A phenylalanine in a strand, two positions after a lysine and two before a glycine, is the landmark of this site. It belongs to the glucitol operon repressor, a bacterial transcription regulator known here from metagenome sequence; the chain shown may be one domain of it.

Target sequence: MTNSIPLMQRLSSISDIEIIATGGMLRKNTMAFSGPLSEAVLSRVHVDKAFIGTNGLDLEAGLTTPNVVEAATKQKMISVANKVYVMVDPSKIGLISFARFGEITDIDACITSNGITQEQRTAFENKHIQLVIAD

The landmark is the target's Phe51. Its strand runs beside Lys49, Ala50, Ile52 and Gly53. On one side lies a helix carrying Pro6, Leu7, Arg10 and Leu11; on another lie Tyr85, Met87, Ile111 and Ala134. The surface is thus largely nonpolar, with charges at Arg10, Asp48, Lys49, Glu70 and Lys74.

The binder was a minibinder of 81 residues. A short strand near its start paired with the target's Lys49–Phe51 strand, its first helix crossed Phe51 and Tyr85, and its second lay against Leu7 and Arg10.

Starting binder: SRRRVLFLSADGLDFFKDMTPEERASESRNMAFKLLDLIAEEEGIPPSDDEVKAVAVDFALSFGRDPDEVLAEVEEWRRRR

Here is the predicted structure of the unmutated complex.
């Protein structure tokens, strides 16, 4: 299942995987769907694993984004998934944007690159959040 | 094939846009490998062929890379396992 037009297009050409599109309102800056119609489709399904990005990850304030429509859609993605994997650039750790879409306890693993500091790594360990560092 | 339902967003592109081509190649490959290893550890079985392809394409698009290149890298990595 995906909300990304480029992902739908590419996977359809290389795999026998069944593709389910969320549909909804297209955000041209991301080429992905969001909004109440996307949420309505998401509400009808359960997914085994969700792989999502974030604009901000703060160990106290949670997962945040500047756009409230995107936040509502991402909150729905989290709510219908058995496992939630969050991808975040180290520069976004400790950042808090306007709209919250998830709590730290919603995260099964956080995947980031090797630019993370030792202080940040220790803080994740103290919160018992699985941290996966690429490289 | 075993049926699993993944949600993929490919929403990392602007997140990593300041990387050099070499950095994007290394990061996309390494993150895809780490995620696939994590899934295998949690499930107790290797990821399916479709799961590998889906993750590879998702990270390729997230990092602004050619999906064919990332797919080839992930296939080589899987063979070495």

Nothing here was measured: structures were modelled, and each effect was computed by comparing predicted interfaces. Every mutant was compared with the current lead, which at first was the starting binder.

Mutant 1: positions 7, 15 and 71

The substitutions were Phe7His + Phe15Tyr + Leu71Gln. Phe7, on the binder's strand, covered the target's Met1, Thr2, Asn3, Thr22, Leu42, Ala50 and Met77. Phe15, in a loop, lay against Val88 and Asp89, while Leu71, on the third helix, was just within reach of Ile14.

It was through Phe7His + Phe15Tyr + Leu71Gln that the binder was modified, and its predicted affinity for the target fell. The current lead stayed. His7 kept its backbone pairing with Lys49 and Phe51 but touched only Val47, Ala50 and Met77. Tyr15 and Gln71 made slight contacts. Histidine, smaller and more polar, probably suited the nonpolar patch less well, though the three changes were not separated.

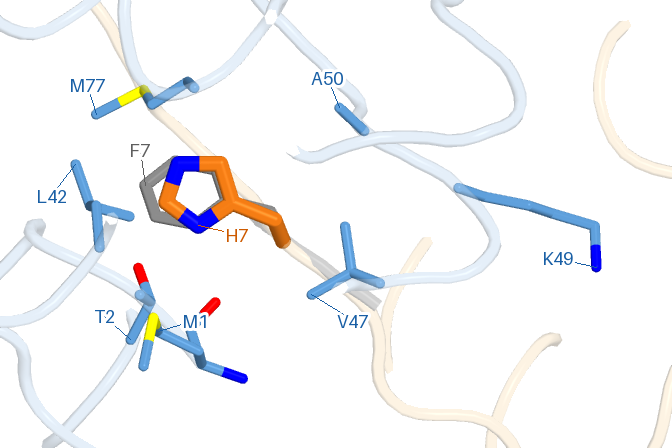
Close-up of Phe7His with the target's Met1, Thr2, Leu42, Val47, Lys49, Ala50 and Met77; the old side chain is gray, the new one orange and the target's residues blue. In every panel, a dashed line is a polar contact in that particular model; the discussion ignores those that don't recur across predictions.

Mutant 2: positions 12, 42 and 71

The substitutions were Gly12Leu + Glu42Asp + Leu71Ile. Gly12, in a loop, had no steady contact with the target. Glu42, also in a loop, hydrogen-bonded to the target's Tyr85, and Leu71 grazed Ile14.

Record for Gly12Leu + Glu42Asp + Leu71Ile. Predicted outcome: gain of affinity. This mutant became the current lead. Leu12 now touched Met87, and Asp42 formed a salt bridge with Lys49, replacing one made by the binder's Glu43. Ile71 had no steady contact. New nonpolar contact at Met87 may have helped, but the gain belongs to the set.

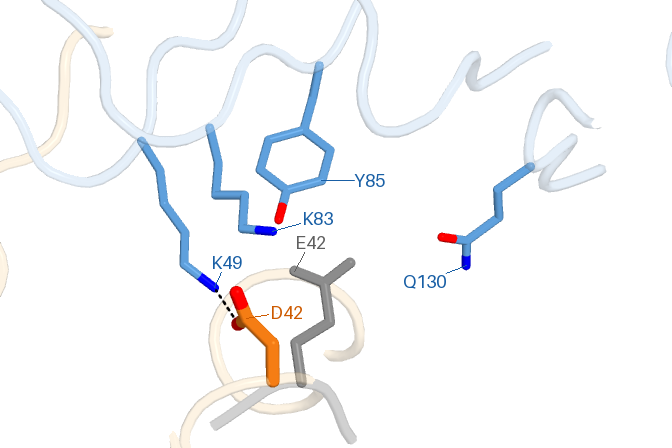
Close-up of Glu42Asp with the target's Lys49, Lys83, Tyr85 and Gln130.

Mutant 3: positions 11 and 67

The substitutions were Asp11Trp + Pro67Asp. Asp11, in a loop, had a salt bridge with the target's Lys74, with the like charge of Glu70 nearby. Pro67, on the third helix, rested on Arg10.

Asp11Trp + Pro67Asp was predicted to weaken binding to the target. The current lead stayed. Trp11 lay on Gly53 and Met87, and Leu12 lost its place on Met87. Asp67 gained a salt bridge with Arg10. Losing the charge pair with Lys74 is a plausible cost that the new salt bridge did not offset.

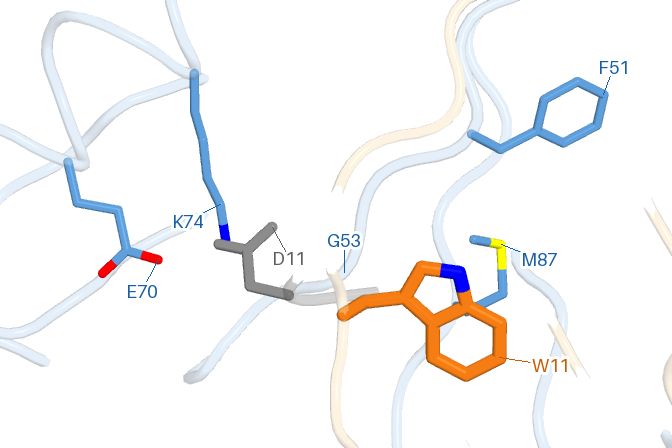
Close-up of Asp11Trp with the target's Phe51, Gly53, Glu70, Lys74 and Met87.

Mutant 4: positions 57 and 59

The substitutions were Val57Phe + Phe59Trp, both on the binder's second helix. Val57 sat among the target's Leu7, Arg10 and Leu11; Phe59 touched Met87.

For the Val57Phe + Phe59Trp variant, the interface with the target was predicted to bind much worse. The current lead stayed. Phe57 touched Arg10, Leu11 and Ile14 but no longer Leu7, and the binder's Ala54 lost Leu11. Trp59 still met Met87. The larger rings may have been too bulky here; which one mattered more is unknown.

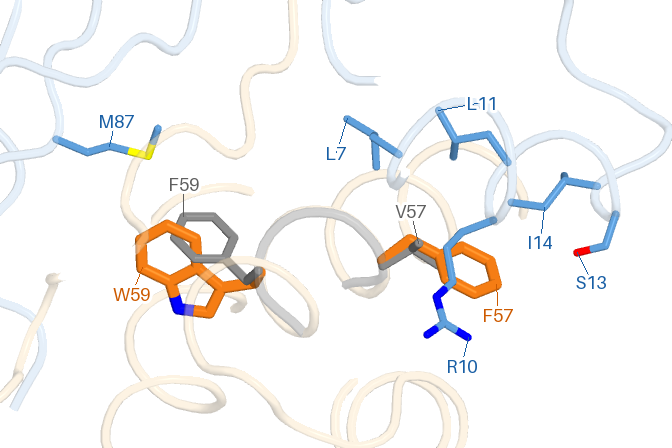
Close-up of Val57Phe + Phe59Trp with the target's Leu7, Arg10, Leu11, Ser13, Ile14 and Met87.

Mutant 5: position 39

The single substitution was Ile39Val. Ile39, on the first helix, rested on the target's Phe51, and its backbone hydrogen-bonded to Lys49.

It was through Ile39Val that the binder was modified, and its predicted affinity for the target held about steady. The current lead stayed. Val39 kept both contacts. The two side chains are both nonpolar and differ by one carbon, which fits the small effect.

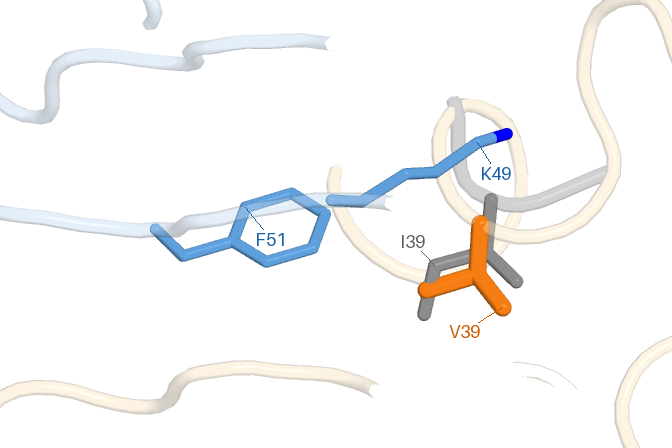
Close-up of Ile39Val with the target's Lys49 and Phe51.

Mutant 6: position 52

The single substitution was Val52Ala. Val52, on the second helix, had no steady contact with the target.

Record for Val52Ala. Predicted outcome: gain of affinity. This mutant became the current lead. Ala52 also made no steady contact. Elsewhere, the binder lost a salt bridge from Arg2 to Asp48 and a hydrogen bond from Glu41 to Gln130. The contacts therefore do not explain the gain.

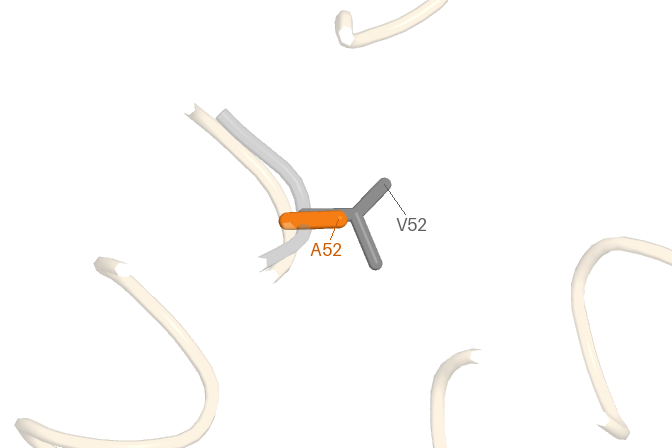
Close-up of Val52Ala, where no target residue is close enough to be drawn.

Mutant 7: positions 3, 27 and 57

The substitutions were Arg3Glu + Glu27Asp + Val57Ala. Arg3, in a loop, came marginally near the target's Glu18 and Asp48. Glu27, on the first helix, grazed Ser113, Asn114 and Ala134. Val57 still filled the space among Leu7, Arg10 and Leu11.

Arg3Glu + Glu27Asp + Val57Ala was predicted to weaken binding to the target. The current lead stayed. Glu3 kept only a slight contact with Asp48, and Asp27 only one with Ser113. Ala57 grazed Leu7 and Leu11 and lost Arg10. Alanine's smaller size probably left that space underfilled, though the three changes were not separated.

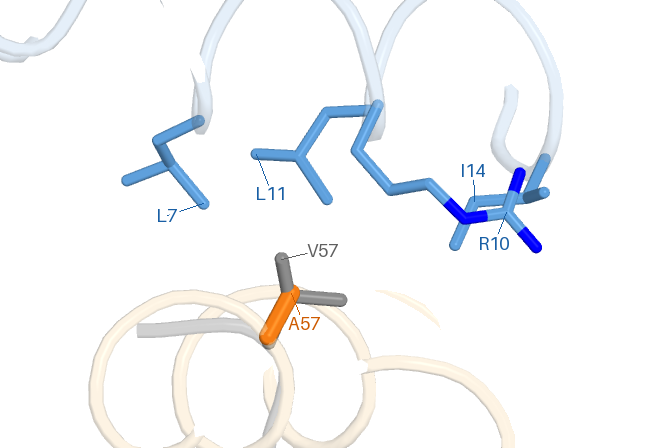
Close-up of Val57Ala with the target's Leu7, Arg10, Leu11 and Ile14.

Mutant 8: positions 5 and 9

The substitutions were Val5Arg + Ser9Phe. Val5, in the loop before the binder's strand, touched the target's Val47 and made backbone hydrogen bonds with Asp48 and Lys49. Ser9, on the strand, paired through its backbone with Phe51 and touched Ile52.

For the Val5Arg + Ser9Phe variant, the interface with the target was predicted to bind better. This mutant became the current lead. Arg5 lay on Asp48, with the like charge of Lys49 close by. Phe9 touched Leu7 and Phe51, while its backbone bonded to Met1 and Thr2. The binder's Leu6 took over the contact with Val47 and the backbone pairing with Asp48. A large aromatic side chain suits nonpolar neighbors better than serine does, a likely part of the gain.

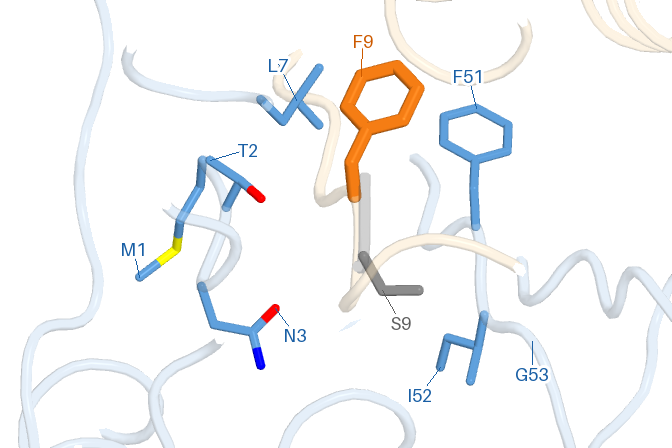
Close-up of Ser9Phe with the target's Met1, Thr2, Asn3, Leu7, Phe51, Ile52 and Gly53.

Mutant 9: position 7

The single substitution was Phe7Met. In the current lead, Phe7 lay on the target's Lys49 and Phe51 and paired through its backbone with Met1.

It was through Phe7Met that the binder was modified, and its predicted affinity for the target fell. The current lead stayed. Met7 kept the backbone pairing and Phe51 but lost Lys49, and the binder's Asp42 lost its salt bridge with Lys83. Losing an aromatic ring beside Phe51 probably contributed.

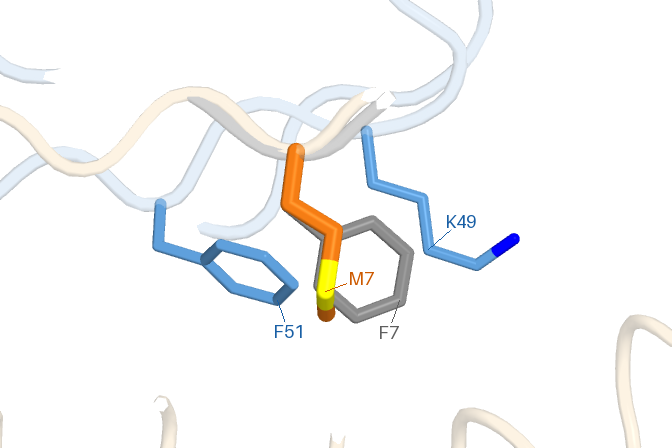
Close-up of Phe7Met with the target's Lys49 and Phe51.

Mutant 10: positions 10 and 15

The substitutions were Ala10Ser + Phe15Met, both in a loop. Ala10 touched the target's Ile52 and Met77 and paired through its backbone with Phe51. Phe15 lay on Met87, Val88 and Asp89.

Record for Ala10Ser + Phe15Met. Predicted outcome: loss of affinity. The current lead stayed. Ser10 kept its earlier contacts and added a side-chain hydrogen bond to the backbone of Gly53. Met15 retained only Met87, and the binder's Asp11 lost its salt bridge with Lys74. The added hydrogen bond evidently did not make up for these losses.

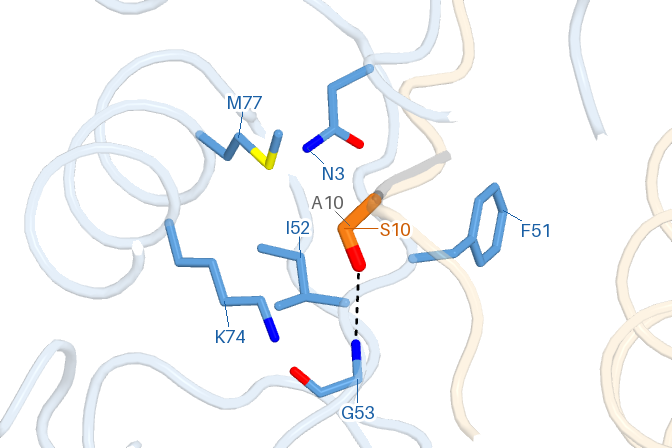
Close-up of Ala10Ser with the target's Asn3, Phe51, Ile52, Gly53, Lys74 and Met77.

Mutant 11: positions 15 and 58

The substitutions were Phe15Met + Asp58Ala. Phe15 again covered the target's Met87, Val88 and Asp89; Asp58, on the second helix, touched Leu7.

Phe15Met + Asp58Ala was predicted to weaken binding to the target. The current lead stayed. Met15 touched Gly53 instead of its former neighbors, and Ala58 only grazed Leu7. The binder's Leu12 left Pro6 for Ile52 and Met87. Loss of the aromatic surface at 15 may have contributed, but the pair was not separated.

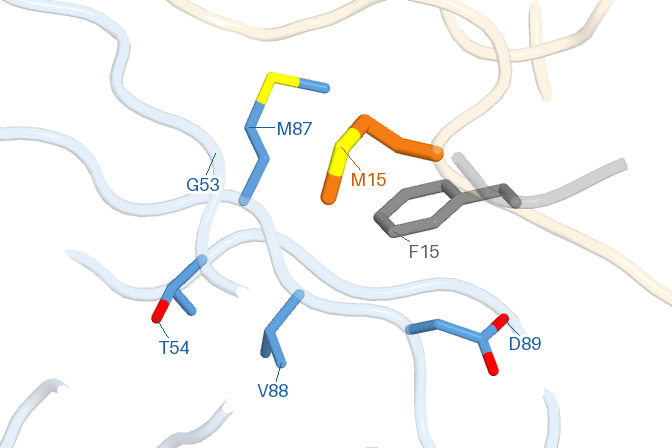
Close-up of Phe15Met with the target's Gly53, Thr54, Met87, Val88 and Asp89.

Mutant 12: positions 10 and 58

The substitutions were Ala10Ser + Asp58Ala. Ala10 sat by the target's Ile52 and Met77, paired with Phe51, and Asp58 touched Leu7.

For the Ala10Ser + Asp58Ala variant, the interface with the target was predicted to bind much worse. The current lead stayed. Ser10 again bonded to the backbone of Gly53, and Ala58 still touched Leu7. The binder's Glu43 gained a salt bridge with Lys49, while Asp11 lost the one with Lys74. That lost charge pair may have mattered, but the contacts do not account for so large a drop.

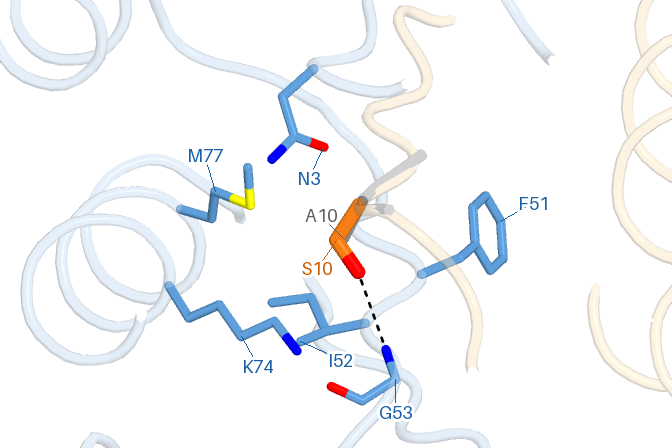
Close-up of Ala10Ser with the target's Asn3, Phe51, Ile52, Gly53, Lys74 and Met77.

Mutant 13: positions 34, 36 and 43

The substitutions were Lys34Ala + Leu36Val + Glu43Asp. Lys34, on the first helix, touched the target's Val132 and Ala134. Leu36, on the same helix, and Glu43, in a loop, had no steady contact.

It was through Lys34Ala + Leu36Val + Glu43Asp that the binder was modified, and its predicted affinity for the target held about steady. The current lead stayed. Ala34 kept only Ala134, and Val36 remained without contact. Asp43 gained a salt bridge with Lys49 as Asp42 lost its own, a trade between like charges that fits the small net effect.

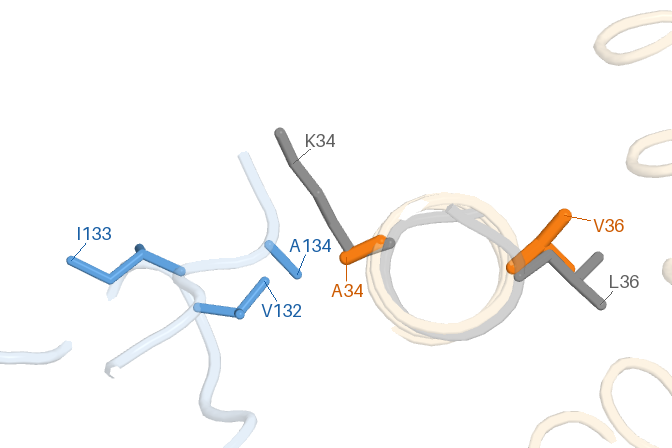
Close-up of Lys34Ala + Leu36Val with the target's Val132, Ile133 and Ala134.

Mutant 14: position 34

The single substitution was Lys34Pro. Lys34 touched the target's Val132 and Ala134 from the first helix.

Record for Lys34Pro. Predicted outcome: loss of affinity. The current lead stayed. Pro34 kept Val132 but lost Ala134. Proline interrupts the regular hydrogen bonding of a helix, so strain in the binder itself is a likely cause.

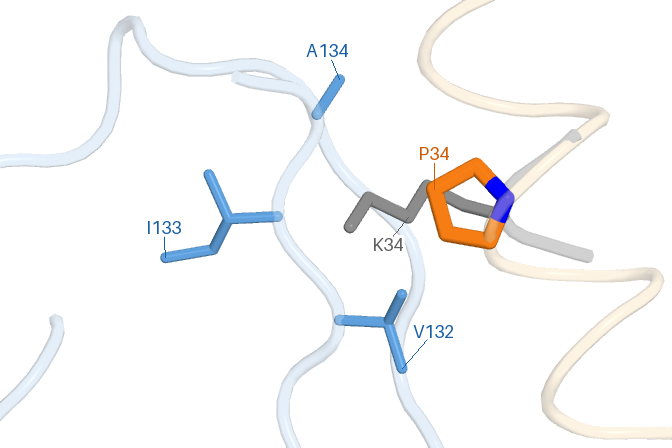
Close-up of Lys34Pro with the target's Val132, Ile133 and Ala134.

Mutant 15: position 4

The single substitution was Arg4Gly. Arg4, in the loop before the strand, came only marginally near the target's Glu18 and Asp48.

Arg4Gly was predicted to weaken binding to the target by a large margin. The current lead stayed. Gly4 made no steady contact, while the binder's Leu35 gained Ile111 and Ala54 gained Leu11. Removing a positive charge near two acids is a plausible cost, but such slight contacts do not explain its size.

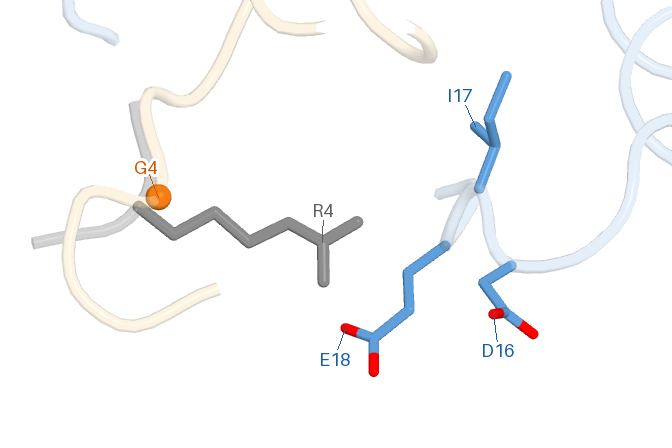
Close-up of Arg4Gly with the target's Asp16, Ile17 and Glu18.

Mutant 16: positions 11 and 12

The substitutions were Asp11Thr + Leu12Ala. Asp11 had its salt bridge with the target's Lys74, a backbone hydrogen bond to Asn3, contact with Ala32, and Glu70 nearby. Leu12 touched Pro6.

For the Asp11Thr + Leu12Ala variant, the interface with the target was predicted to bind much worse. The current lead stayed. Thr11 touched only Met87, and Ala12 had no steady contact. The binder's Phe15 moved onto Gly53 and Thr54, away from Asp89. Loss of the charge pair and of nonpolar bulk probably both counted, in unknown proportion.

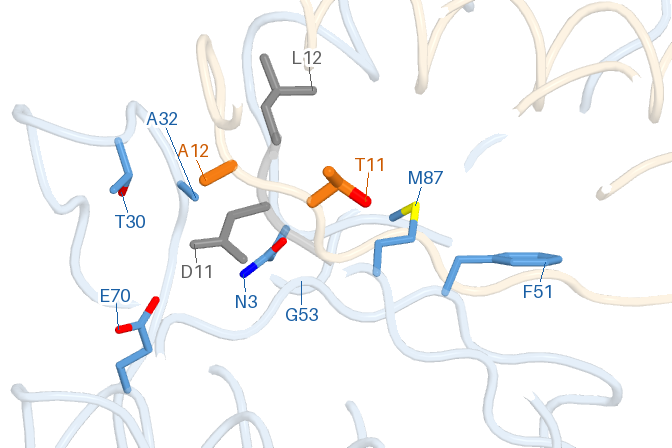
Close-up of Asp11Thr + Leu12Ala with the target's Asn3, Thr30, Ala32, Phe51, Gly53, Glu70 and Met87.

Mutant 17: position 9

The single substitution was Phe9Leu. Phe9 touched the target's Leu7 and Phe51, with backbone bonds to Met1 and Thr2.

It was through Phe9Leu that the binder was modified, and its predicted affinity for the target fell sharply. The current lead stayed. Leu9 kept every one of those contacts, but the binder's Asp11 lost its salt bridge with Lys74. The missing aromatic ring beside Phe51 is a likely factor, though the contacts alone do not explain so large a loss.

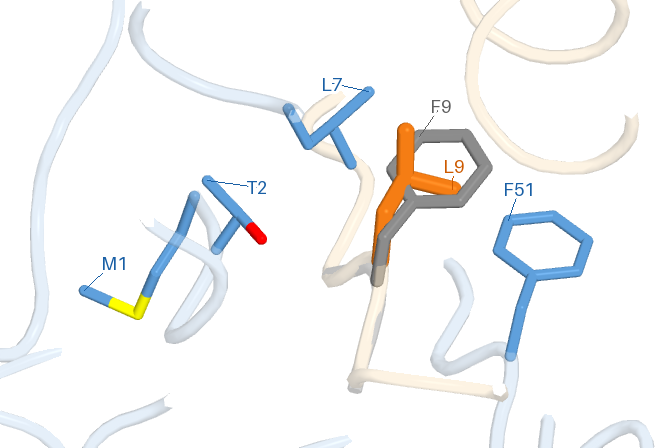
Close-up of Phe9Leu with the target's Met1, Thr2, Leu7 and Phe51.

Mutant 18: position 31

The single substitution was Met31Ile. Met31, on the first helix, reached the target's Met87, Ile111, Thr112 and Ala134.

Record for Met31Ile. Predicted outcome: loss of affinity. The current lead stayed. Ile31 kept Ile111 and Ala134 but lost the other two, and the binder's Lys34 lost Ala134. Isoleucine's shorter side chain probably covered less of this surface.

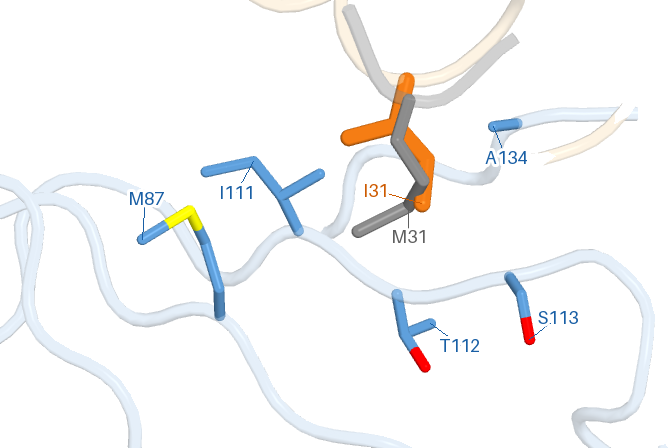
Close-up of Met31Ile with the target's Met87, Ile111, Thr112, Ser113 and Ala134.

Mutant 19: positions 4, 5 and 8

The substitutions were Arg4Tyr + Arg5Tyr + Leu8Pro. Arg4 was marginally near the target's Glu18 and Asp48, and Arg5 lay on Asp48. Leu8, on the strand, touched Met1, Leu42, Val47, Ala50 and Met77 and paired through its backbone with Lys49 and Phe51.

Arg4Tyr + Arg5Tyr + Leu8Pro was predicted to weaken binding to the target by a large margin. The current lead stayed. Tyr4 took up Val47 and the backbone pairing with Asp48, Tyr5 touched Asp48, Lys49 and Phe51, and Pro8 touched Phe51, Ile52 and Met77 without the old pairing. Proline is poorly suited to hydrogen bonding within a strand, a likely cost, though the three changes were not separated.

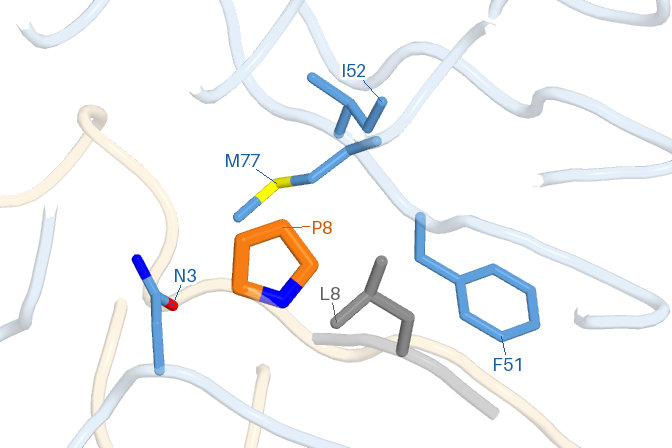
Close-up of Leu8Pro, with the old binder laid onto the new pose and the target's Asn3, Phe51, Ile52 and Met77 drawn.

The overall best

The best design was mutant 8, which combined Gly12Leu, Glu42Asp, Leu71Ile, Val52Ala, Val5Arg and Ser9Phe. Its predicted gain over the starting binder was large.

Final binder: SRRRRLFLFADLLDFFKDMTPEERASESRNMAFKLLDLIAEDEGIPPSDDEAKAVAVDFALSFGRDPDEVIAEVEEWRRRR

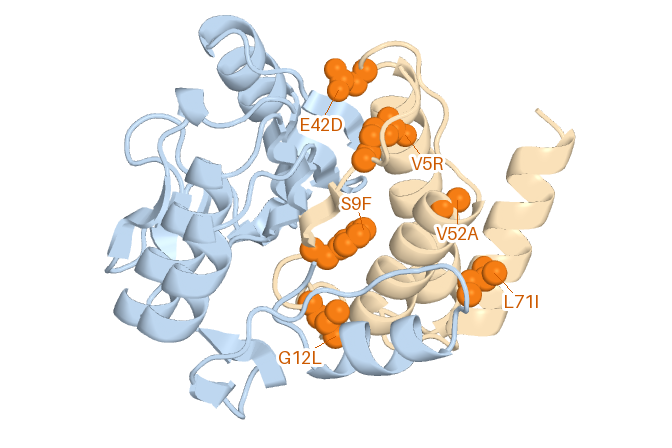
The whole final complex, with the target pale blue, the binder pale orange and the side chains that differ from the start shown as orange spheres.

What this target wants from a binder

The predictions favor a binder strand that pairs with the target's Lys49–Phe51 strand and presents nonpolar side chains. Positions 7 and 9 favor phenylalanine beside Phe51: methionine at 7 and leucine at 9 each lost ground alone. Leucine at 8 fills the patch around Leu42, Ala50 and Met77; proline there appeared only in a losing set.

On the helices, position 31 favors the longer methionine over isoleucine, and 39 accepts isoleucine or valine. Position 57 seems to want a mid-sized nonpolar residue, since phenylalanine and alanine both lost, though always in company. Position 34 tolerated alanine within a neutral set but not proline alone. Alanine is favored at 52, for reasons the contacts do not show.

Charge matters at the edges. Arginine is favored at 4, near Glu18 and Asp48, and arginine at 5 came with a gain. Aspartate at 11, facing Lys74, and leucine at 12 are both supported, but only by combined changes. The same caution applies to keeping phenylalanine at 15, alanine at 10 and aspartate at 58.

What to avoid, on these predictions, is proline in the first helix, loss of aromatic rings beside Phe51, and loss of the positive charge at 4. An added hydrogen bond is no guarantee either: serine at 10 gained one in both of its mutants, and both were predicted to bind worse.